# Minibinder variants against a bacterial aspartate kinase

The target is a bacterial aspartate kinase.

Target sequence: MINNDYMERFVVSGITLDEKEAKVTIKKVPDEPGTAGFIFTQLAEASINVDMIIQTSTKQGKNDISFTIKEESLEDTRRAMEKVGEKLEIEEIIYDSDMAKVSLIGAGMQSHPGVAARMFACIGEKNINIDMISTSEIKISCVVRKNEGKKAVRAIHHEFKLDKEEDFET

Starting binder sequence: MTKEEYRQLGKLFDYLYAKYYGAEFSFDKDMGTIAIKVFDKNGNPTTTVYMLDDAYEMYLEAQQ

Predicted starting complex, target first:
Amino acid sequence: MINNDYMERFVVSGITLDEKEAKVTIKKVPDEPGTAGFIFTQLAEASINVDMIIQTSTKQGKNDISFTIKEESLEDTRRAMEKVGEKLEIEEIIYDSDMAKVSLIGAGMQSHPGVAARMFACIGEKNINIDMISTSEIKISCVVRKNEGKKAVRAIHHEFKLDKEEDFET
Amino acid sequence: MTKEEYRQLGKLFDYLYAKYYGAEFSFDKDMGTIAIKVFDKNGNPTTTVYMLDDAYEMYLEAQQ
Repeated sequence: MINNDYMERFVVSGITLDEKEAKVTIKKVPDEPGTAGFIFTQLAEASINVDMIIQTSTKQGKNDISFTIKEESLEDTRRAMEKVGEKLEIEEIIYDSDMAKVSLIGAGMQSHPGVAARMFACIGEKNINIDMISTSEIKISCVVRKNEGKKAVRAIHHEFKLDKEEDFET
Repeated sequence: MTKEEYRQLGKLFDYLYAKYYGAEFSFDKDMGTIAIKVFDKNGNPTTTVYMLDDAYEMYLEAQQ
């Protein structure tokens, strides 16, 4: 189908879905220089692709660290974290493999206000809880329960009219 | 969260996008936090973490 929209800059150009994600949360990691670097180096040396890294900092000298991995890397991650635990005092590691990641992709999202509000609202309208959000200049990623990933994609696709590529709204 | 709460969260993110051009943002439900990662000219990040309620307070004050 020939469409003039290829000549215009879309706020949103596509949606991706990854239904085989897992969240790893490391509780109360020592907040010392190099600790997070050591952890992620060990994961990298085990060939584990890590995404959506979020780290807190507390005045008690401990950090919580969350990140996502492909579900297929879960057992390798458990083994790598056992090795990390030989060197670091970690209170608890929580693994949650019931995750899907939905990403909205588009250049120029910063110049078109309301994108995040529309995305999160349409997901919430379907009663889908968002566990994590991560953004960059061209991508907004949301982590949801695995069995709700396709429903989230359909809601976003409908809200942004991607299957019609029609954007006469202003 | 309710539909309205997610809409407000999205408005918060739209505000942050406009205020911190080129930055990256993260939200974690279990931690109740939003992180703002700003990059300097050499690509070195500085991350500031807010409790979600405090971030909303910043946003609402900016609307006054």

All structures and effects on binding are computational predictions, not measurements.

## 1. p.Lys29Leu and p.Asp30His

In a binder loop, Lys29 forms a backbone hydrogen bond and a salt bridge with target Asp131, while Asp30 pairs with target Lys23. Our model estimates that the two mutations diminish binding, so the start remains the running best. The variant cannot be placed reliably. Altered charge pairing may contribute, but neither mutation is isolated.

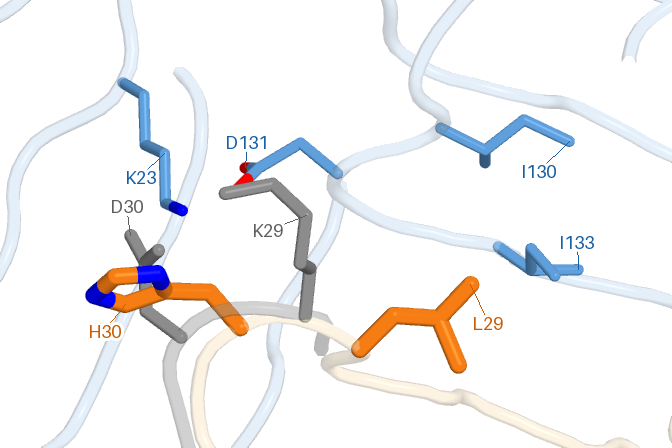
p.Lys29Leu and p.Asp30His near target Lys23 and Asp131, with old side chains gray, new ones orange and target residues blue. In every panel, a dashed line is a polar contact in that particular model; the text goes by what most predictions agree on, which may be fewer bonds.

## 2. p.Lys29Tyr

Here binder Lys29, the partner of target Asp131, changes alone. The p.Lys29Tyr variant's predicted affinity probably stays level with the running best. Tyrosine keeps the backbone bond and packing, suggesting that the salt bridge is dispensable. Like every variant that merely ties, it is set aside.

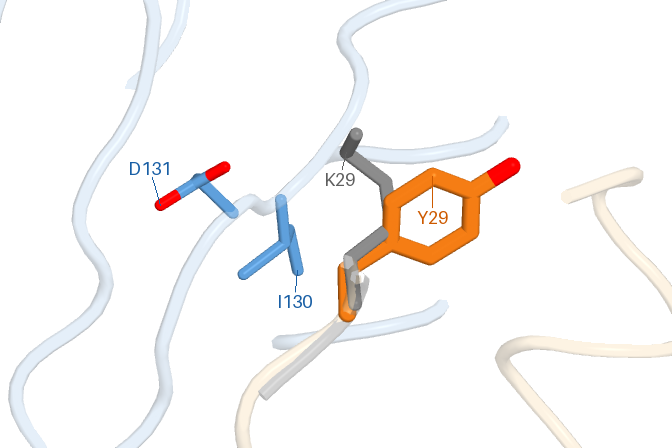
p.Lys29Tyr beside target Ile130 and Asp131.

## 3. p.Lys3Val and p.Asp28Arg

Binder Lys3, in the first helix, forms a salt bridge with target Glu125; Asp28, in the first strand, forms one with target Lys23. These mutations, when placed in the running best, leave predicted binding where it was. Both bridges disappear, as does that of binder Asp30, but Arg28 bonds to target Asp64 and Ser66, possibly compensating.

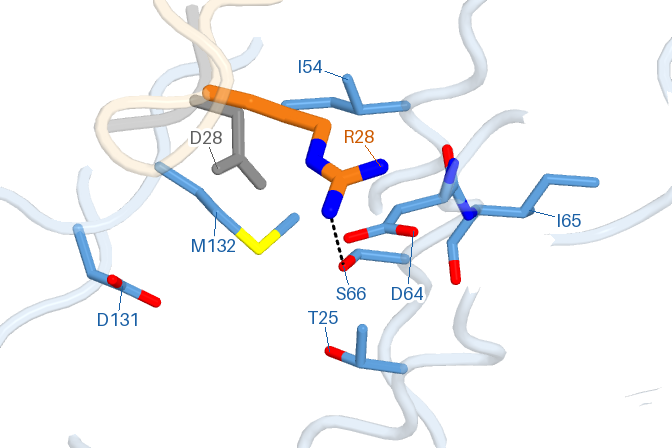
p.Asp28Arg near target Ile54, Asp64 and Ser66.

## 4. p.Tyr6Ile and p.Met31Tyr

Binder helix residue Tyr6 rests against target Phe120 and hydrogen-bonds to the Ile130 backbone. Loop residue Met31 contacts target Thr56 and Asp64 through Ser66. With both mutations, the modelled binder appears to bind less tightly. Its placement is uncertain; isoleucine's lack of a hydroxyl or the bulkier ring at position 31 could be responsible.

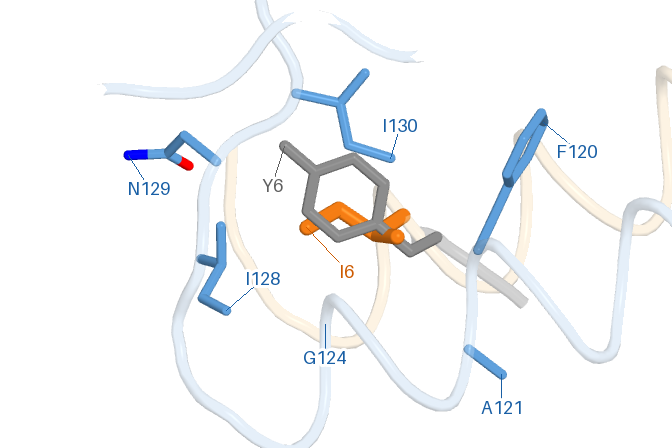
p.Tyr6Ile near target Phe120, Gly124 and Ile130.

## 5. p.Tyr17Glu

Binder Tyr17, in the first helix, touches target Gln110 and Thr135 and hydrogen-bonds to the Ser136 backbone. Against the running best, p.Tyr17Glu is predicted to be equivalent. Glutamate retains only the Gln110 contact, so the tyrosine's other interactions seem to add little.

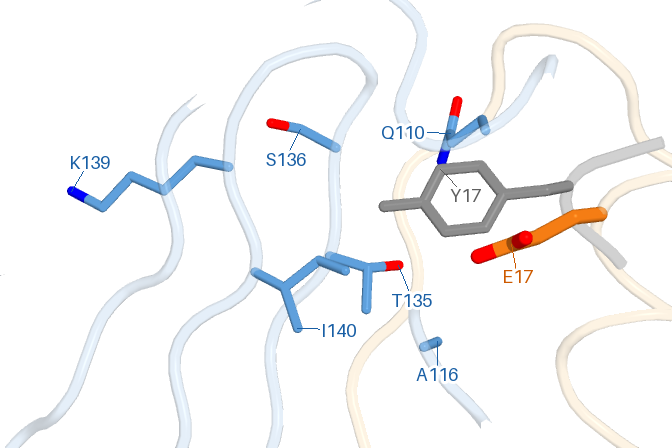
p.Tyr17Glu near target Gln110, Thr135 and Ser136.

## 6. p.Ala23Gly

Binder Ala23, in the loop before the first strand, has no consistent target contact. Our model estimates that p.Ala23Gly greatly boosts binding, and this variant becomes the running best. Gly23 only grazes target Gln110, so contacts do not explain the gain. Glycine may permit a backbone turn that seats the flanking helix and strand better.

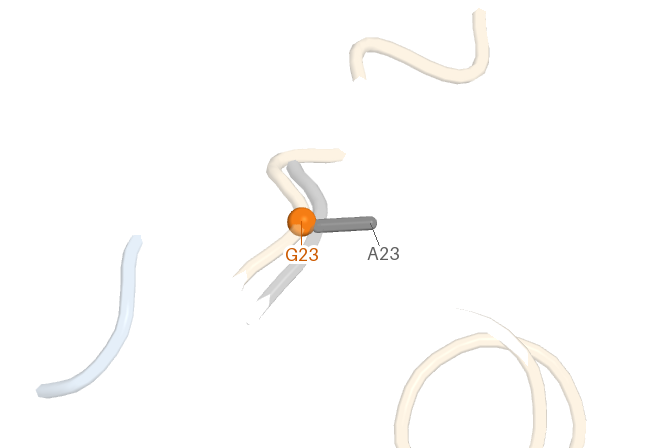
p.Ala23Gly, with no target residue near enough to draw.

## 7. p.Tyr17Met and p.Val49Thr

Binder Tyr17 contacts target Gln110, Thr135 and Ser136, while Val49, in the third strand, lies against target Thr56 and Ser57. This variant's predicted affinity probably rises above the running best, and both mutations carry forward. Met17 keeps target Gln110, which gains a hydrogen bond from the binder's Gly22 backbone; Thr49 makes only light contact. Flexible methionine may let the loop settle, though credit cannot be divided.

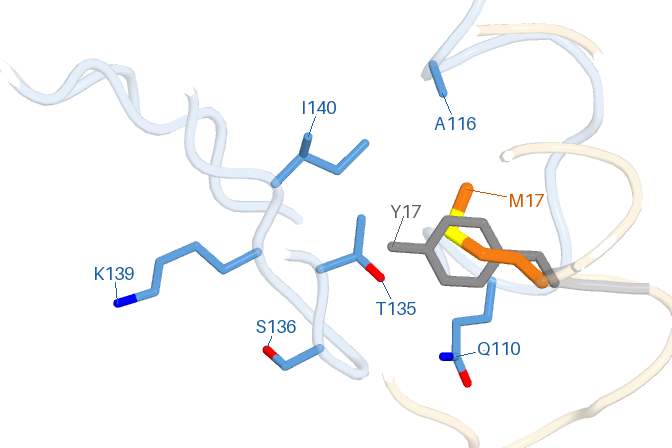
p.Tyr17Met near target Gln110, Thr135 and Ile140.

## 8. p.Lys3Leu

Binder Lys3 still pairs with target Glu125. Placed in the running best, p.Lys3Leu leaves computed binding unchanged. Leucine lies against target Ala121, Gly124 and Glu125, and binder Arg7 takes over the salt bridge, which may offset the loss.

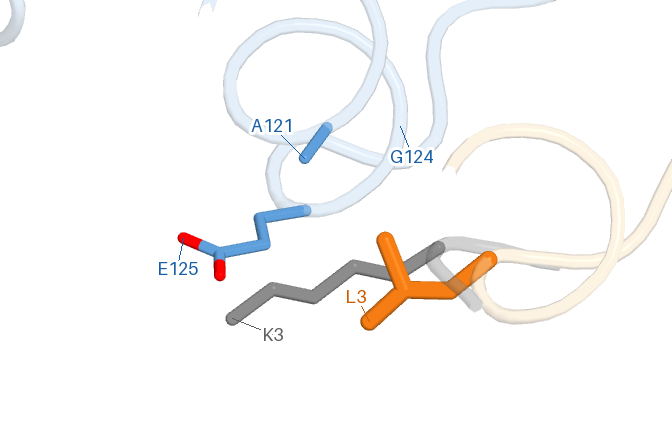
p.Lys3Leu beside target Ala121, Gly124 and Glu125.

## 9. p.Phe25Ile and p.Ser26Ile

In the binder's first strand, Phe25 bonds through its backbone to target Thr135, and Ser26 touches target Ile54. With both mutations, the modelled binder appears to bind more tightly, becoming the running best. Ile25 preserves the backbone bonds, while Ile26 reaches target Met52, Ile54 and Ser134. Added hydrophobic burial and isoleucine's preference for strands are both plausible causes.

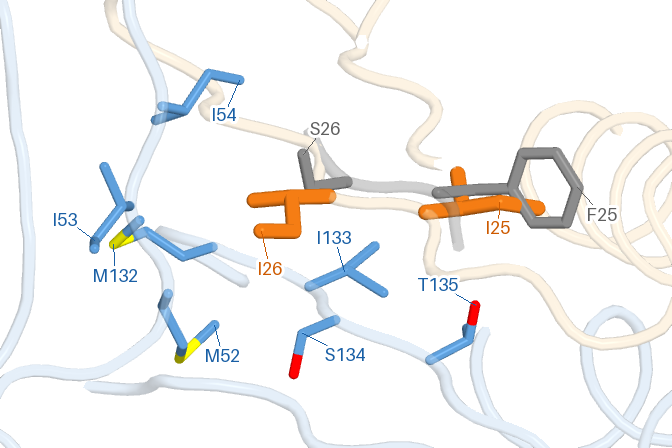
p.Phe25Ile and p.Ser26Ile near target Met52, Ile54, Ser134 and Thr135.

## 10. p.Tyr6Thr and p.Asp30Glu

Binder Tyr6 contacts target Phe120, Gly124 and Ile130, and binder Asp30 pairs with target Lys23. Versus the running best, predicted binding is equivalent. Glu30 keeps the salt bridge, and Thr6 loses only target Ile130. The tyrosine's hydrogen bond thus seems optional, and unlikely to explain variant 4 alone.

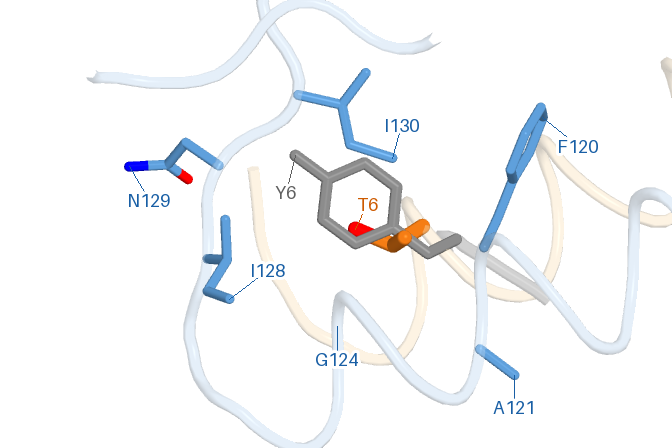
p.Tyr6Thr near target Phe120, Gly124 and Ile130.

## 11. p.Asp54Gly

Binder Asp54, in the second helix, brushes target Lys59. Our model estimates that p.Asp54Gly does not change binding. Glycine makes no lasting contact, consistent with a peripheral position.

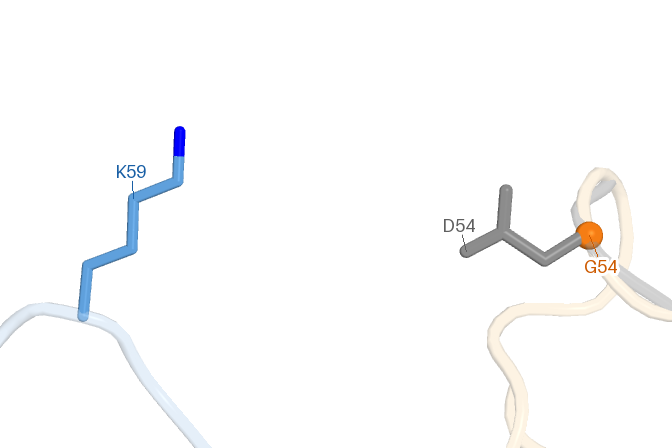
p.Asp54Gly near target Lys59.

## 12. p.Phe13Ser and p.Asp14Pro

In the binder's first helix, Phe13 nestles against target Phe120, Ile133 and Thr135, and Asp14 hydrogen-bonds to the target backbone from Gly114 through Ala117. This variant's predicted affinity probably sinks far below the running best. Ser13 scarcely reaches the target, and Pro14 touches only target Pro113. Lost aromatic packing, lost hydrogen bonds and helix distortion by proline may all contribute.

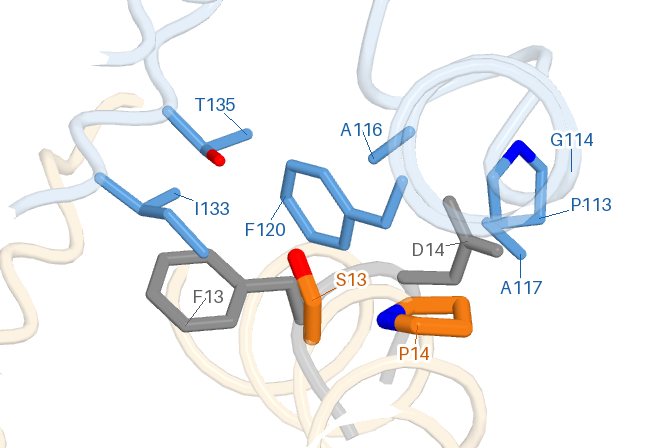
p.Phe13Ser and p.Asp14Pro near target Pro113, Ala116 and Phe120.

## 13. p.Ile25Tyr

Binder Ile25 holds target Thr135 through backbone hydrogen bonds. Introduced into the running best, p.Ile25Tyr shifts predicted binding unfavorably. Tyr25 keeps only the backbone-to-backbone pairing, and binder Gly22 and Gly23 lose their bonds to target Gln110. The large ring may displace that loop, which would also fit the earlier gain when phenylalanine is replaced.

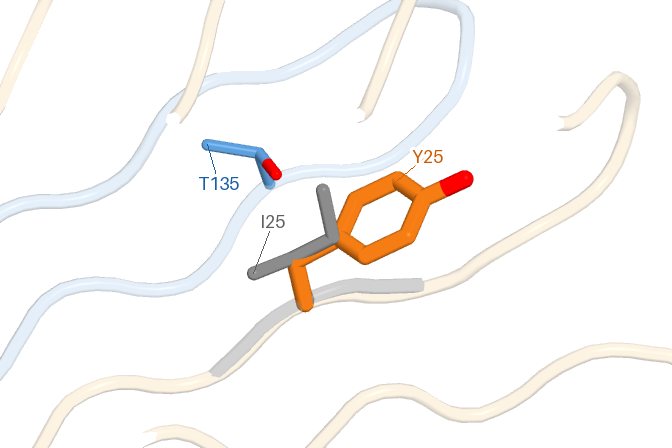
p.Ile25Tyr beside target Thr135.

## 14. p.Ala18Asp and p.Ile34Gln

Binder Ala18, in the first helix, shares a backbone hydrogen bond with target Gln110; Ile34, in the second strand, grazes target Ile54. With both mutations, the modelled binder appears to bind far less tightly. No dependable arrangement emerges. Polar replacements for these hydrophobic residues might disturb the binder's own fold.

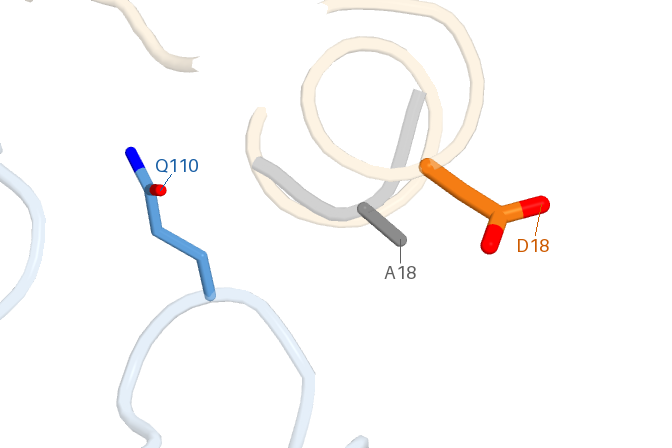
p.Ala18Asp near target Gln110, overlaid on the earlier design's pose.

## 15. p.Lys29Asn

Binder Lys29 now contacts target Asp131 without a salt bridge. Compared with the running best, p.Lys29Asn is computed to be equivalent. Asparagine keeps the backbone bond and adds a hydrogen bond to the target's Ile130 backbone. As with tyrosine, the main chain seems to matter most here.

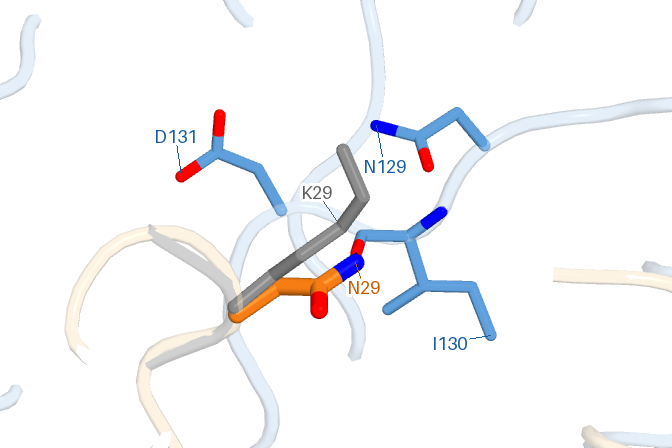
p.Lys29Asn beside target Asn129, Ile130 and Asp131.

## 16. p.Arg7Phe and p.Leu9Arg

On the binder's first helix, Arg7 touches target Ala121, and Leu9 touches target Phe120 and Ile133. Our model estimates that these mutations leave binding unchanged. Both positions keep their partners, and Phe7 adds target Ala117. The aliphatic stem of Arg9 may stand in for leucine.

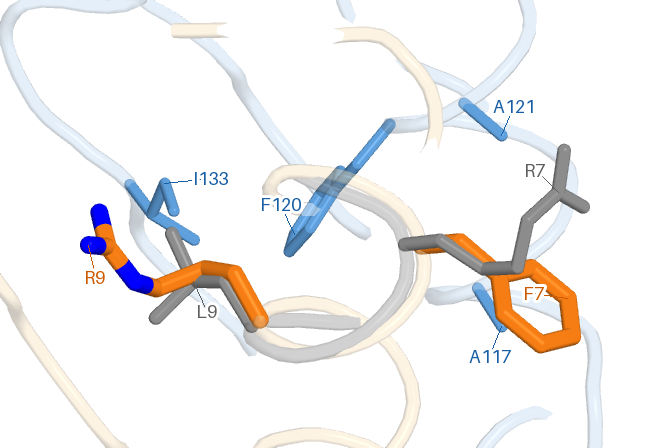
p.Arg7Phe and p.Leu9Arg near target Ala117, Phe120, Ala121 and Ile133.

## 17. p.Gly10Phe and p.Ile34Tyr

Binder helix residue Gly10 lightly contacts target Ala116, Ala117 and Phe120, and binder Ile34 skims target Ile54. This variant's predicted affinity probably falls far below the running best. The complex cannot be modelled confidently. Phenylalanine likely lacks room between the binder and target helices, although position 34 also changes in variant 14 and could contribute to both losses.

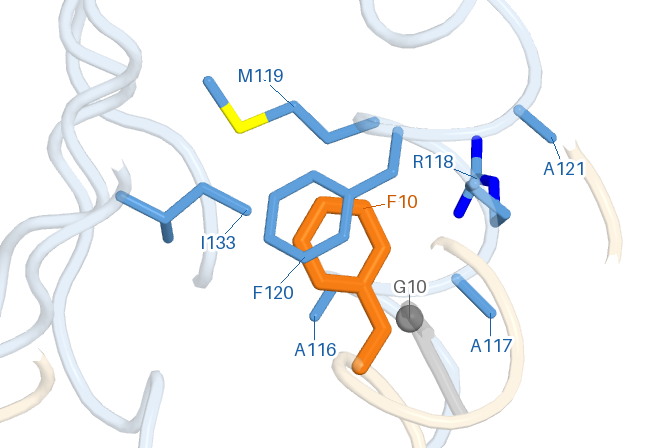
p.Gly10Phe near target Ala116, Ala117 and Phe120, overlaid on the earlier design's pose.

## 18. p.Met51Gln

Binder Met51, in the third strand, rests on target Lys59 and Gln60. In the running best, p.Met51Gln leaves expected binding where it was. Glutamine only brushes target Ser57, suggesting that packing on this polar patch contributes little.

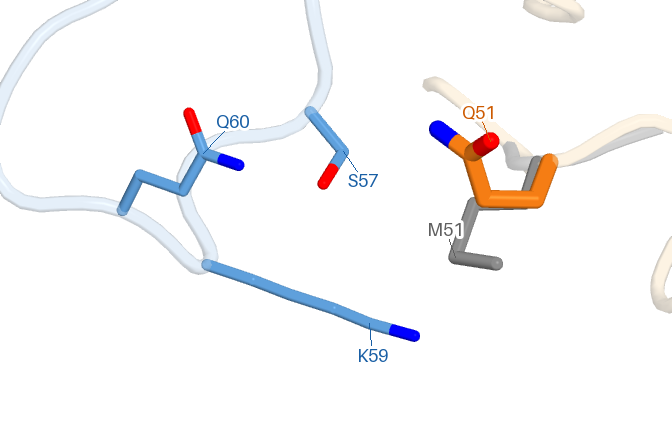
p.Met51Gln near target Ser57, Lys59 and Gln60.

## 19. p.Glu24Asn and p.Thr49Ser

Both binder strand residues make glancing contacts, Glu24 with target Thr135 and Ser136, and Thr49 with target Gln55 and Ser57. With both mutations, the modelled binder appears to bind just as tightly. Asn24 hydrogen-bonds to target Thr135, and Ser49 to target Gln55 and Ser57. These bonds may simply replace ones made with water.

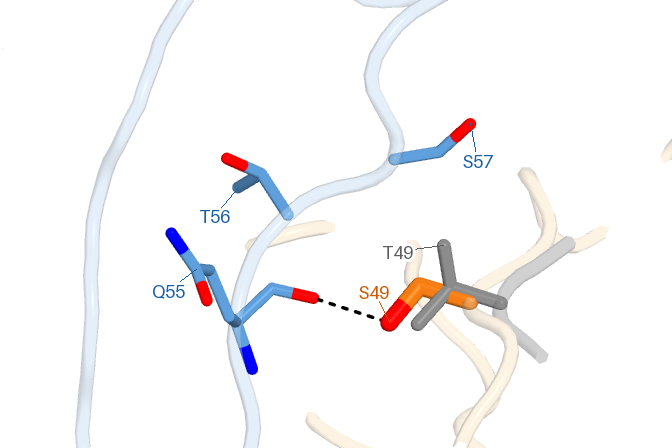
p.Thr49Ser beside target Gln55, Thr56 and Ser57.

## The best design and what the target favors

Variant 9 is the overall best and is predicted to bind far better than the start. It carries p.Tyr17Met, p.Ala23Gly, p.Phe25Ile, p.Ser26Ile and p.Val49Thr.

Final binder sequence: MTKEEYRQLGKLFDYLMAKYYGGEIIFDKDMGTIAIKVFDKNGNPTTTTYMLDDAYEMYLEAQQ

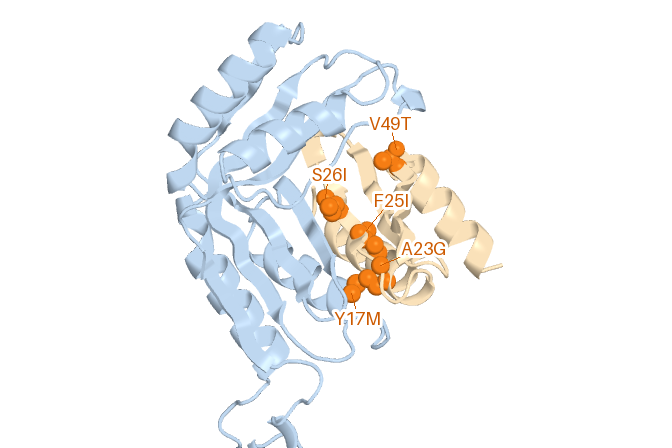
The final complex, with the target pale blue, the binder pale orange and side chains that differ from the start as orange spheres.

The predictions favor a binder strand whose backbone at positions 25, 27 and 29 pairs with target Thr135, Ile133 and Asp131. Isoleucines at binder positions 25 and 26 suit it as a pair, the latter covering target Met52 and Ile54. Glycine at position 23, just before the strand, gives the clearest single gain.

On the binder's first helix, they favor keeping aromatic Phe13 against target Phe120, the Asp14 carboxylate against the target backbone at Gly114 through Ala117, and probably a tiny residue at position 10. Binder Met17, beside target Gln110, is favored together with Thr49.

Binder positions 3, 7, 9, 24, 28, 51 and 54 tolerate the replacements tried, and extra hydrogen bonds alone promise no gain. The predictions disfavor tyrosine at position 25 and, on evidence from pairs only, Ser13 with Pro14, Asp18 with Gln34, Phe10 with Tyr34 and, less severely, Ile6 with Tyr31 and Leu29 with His30.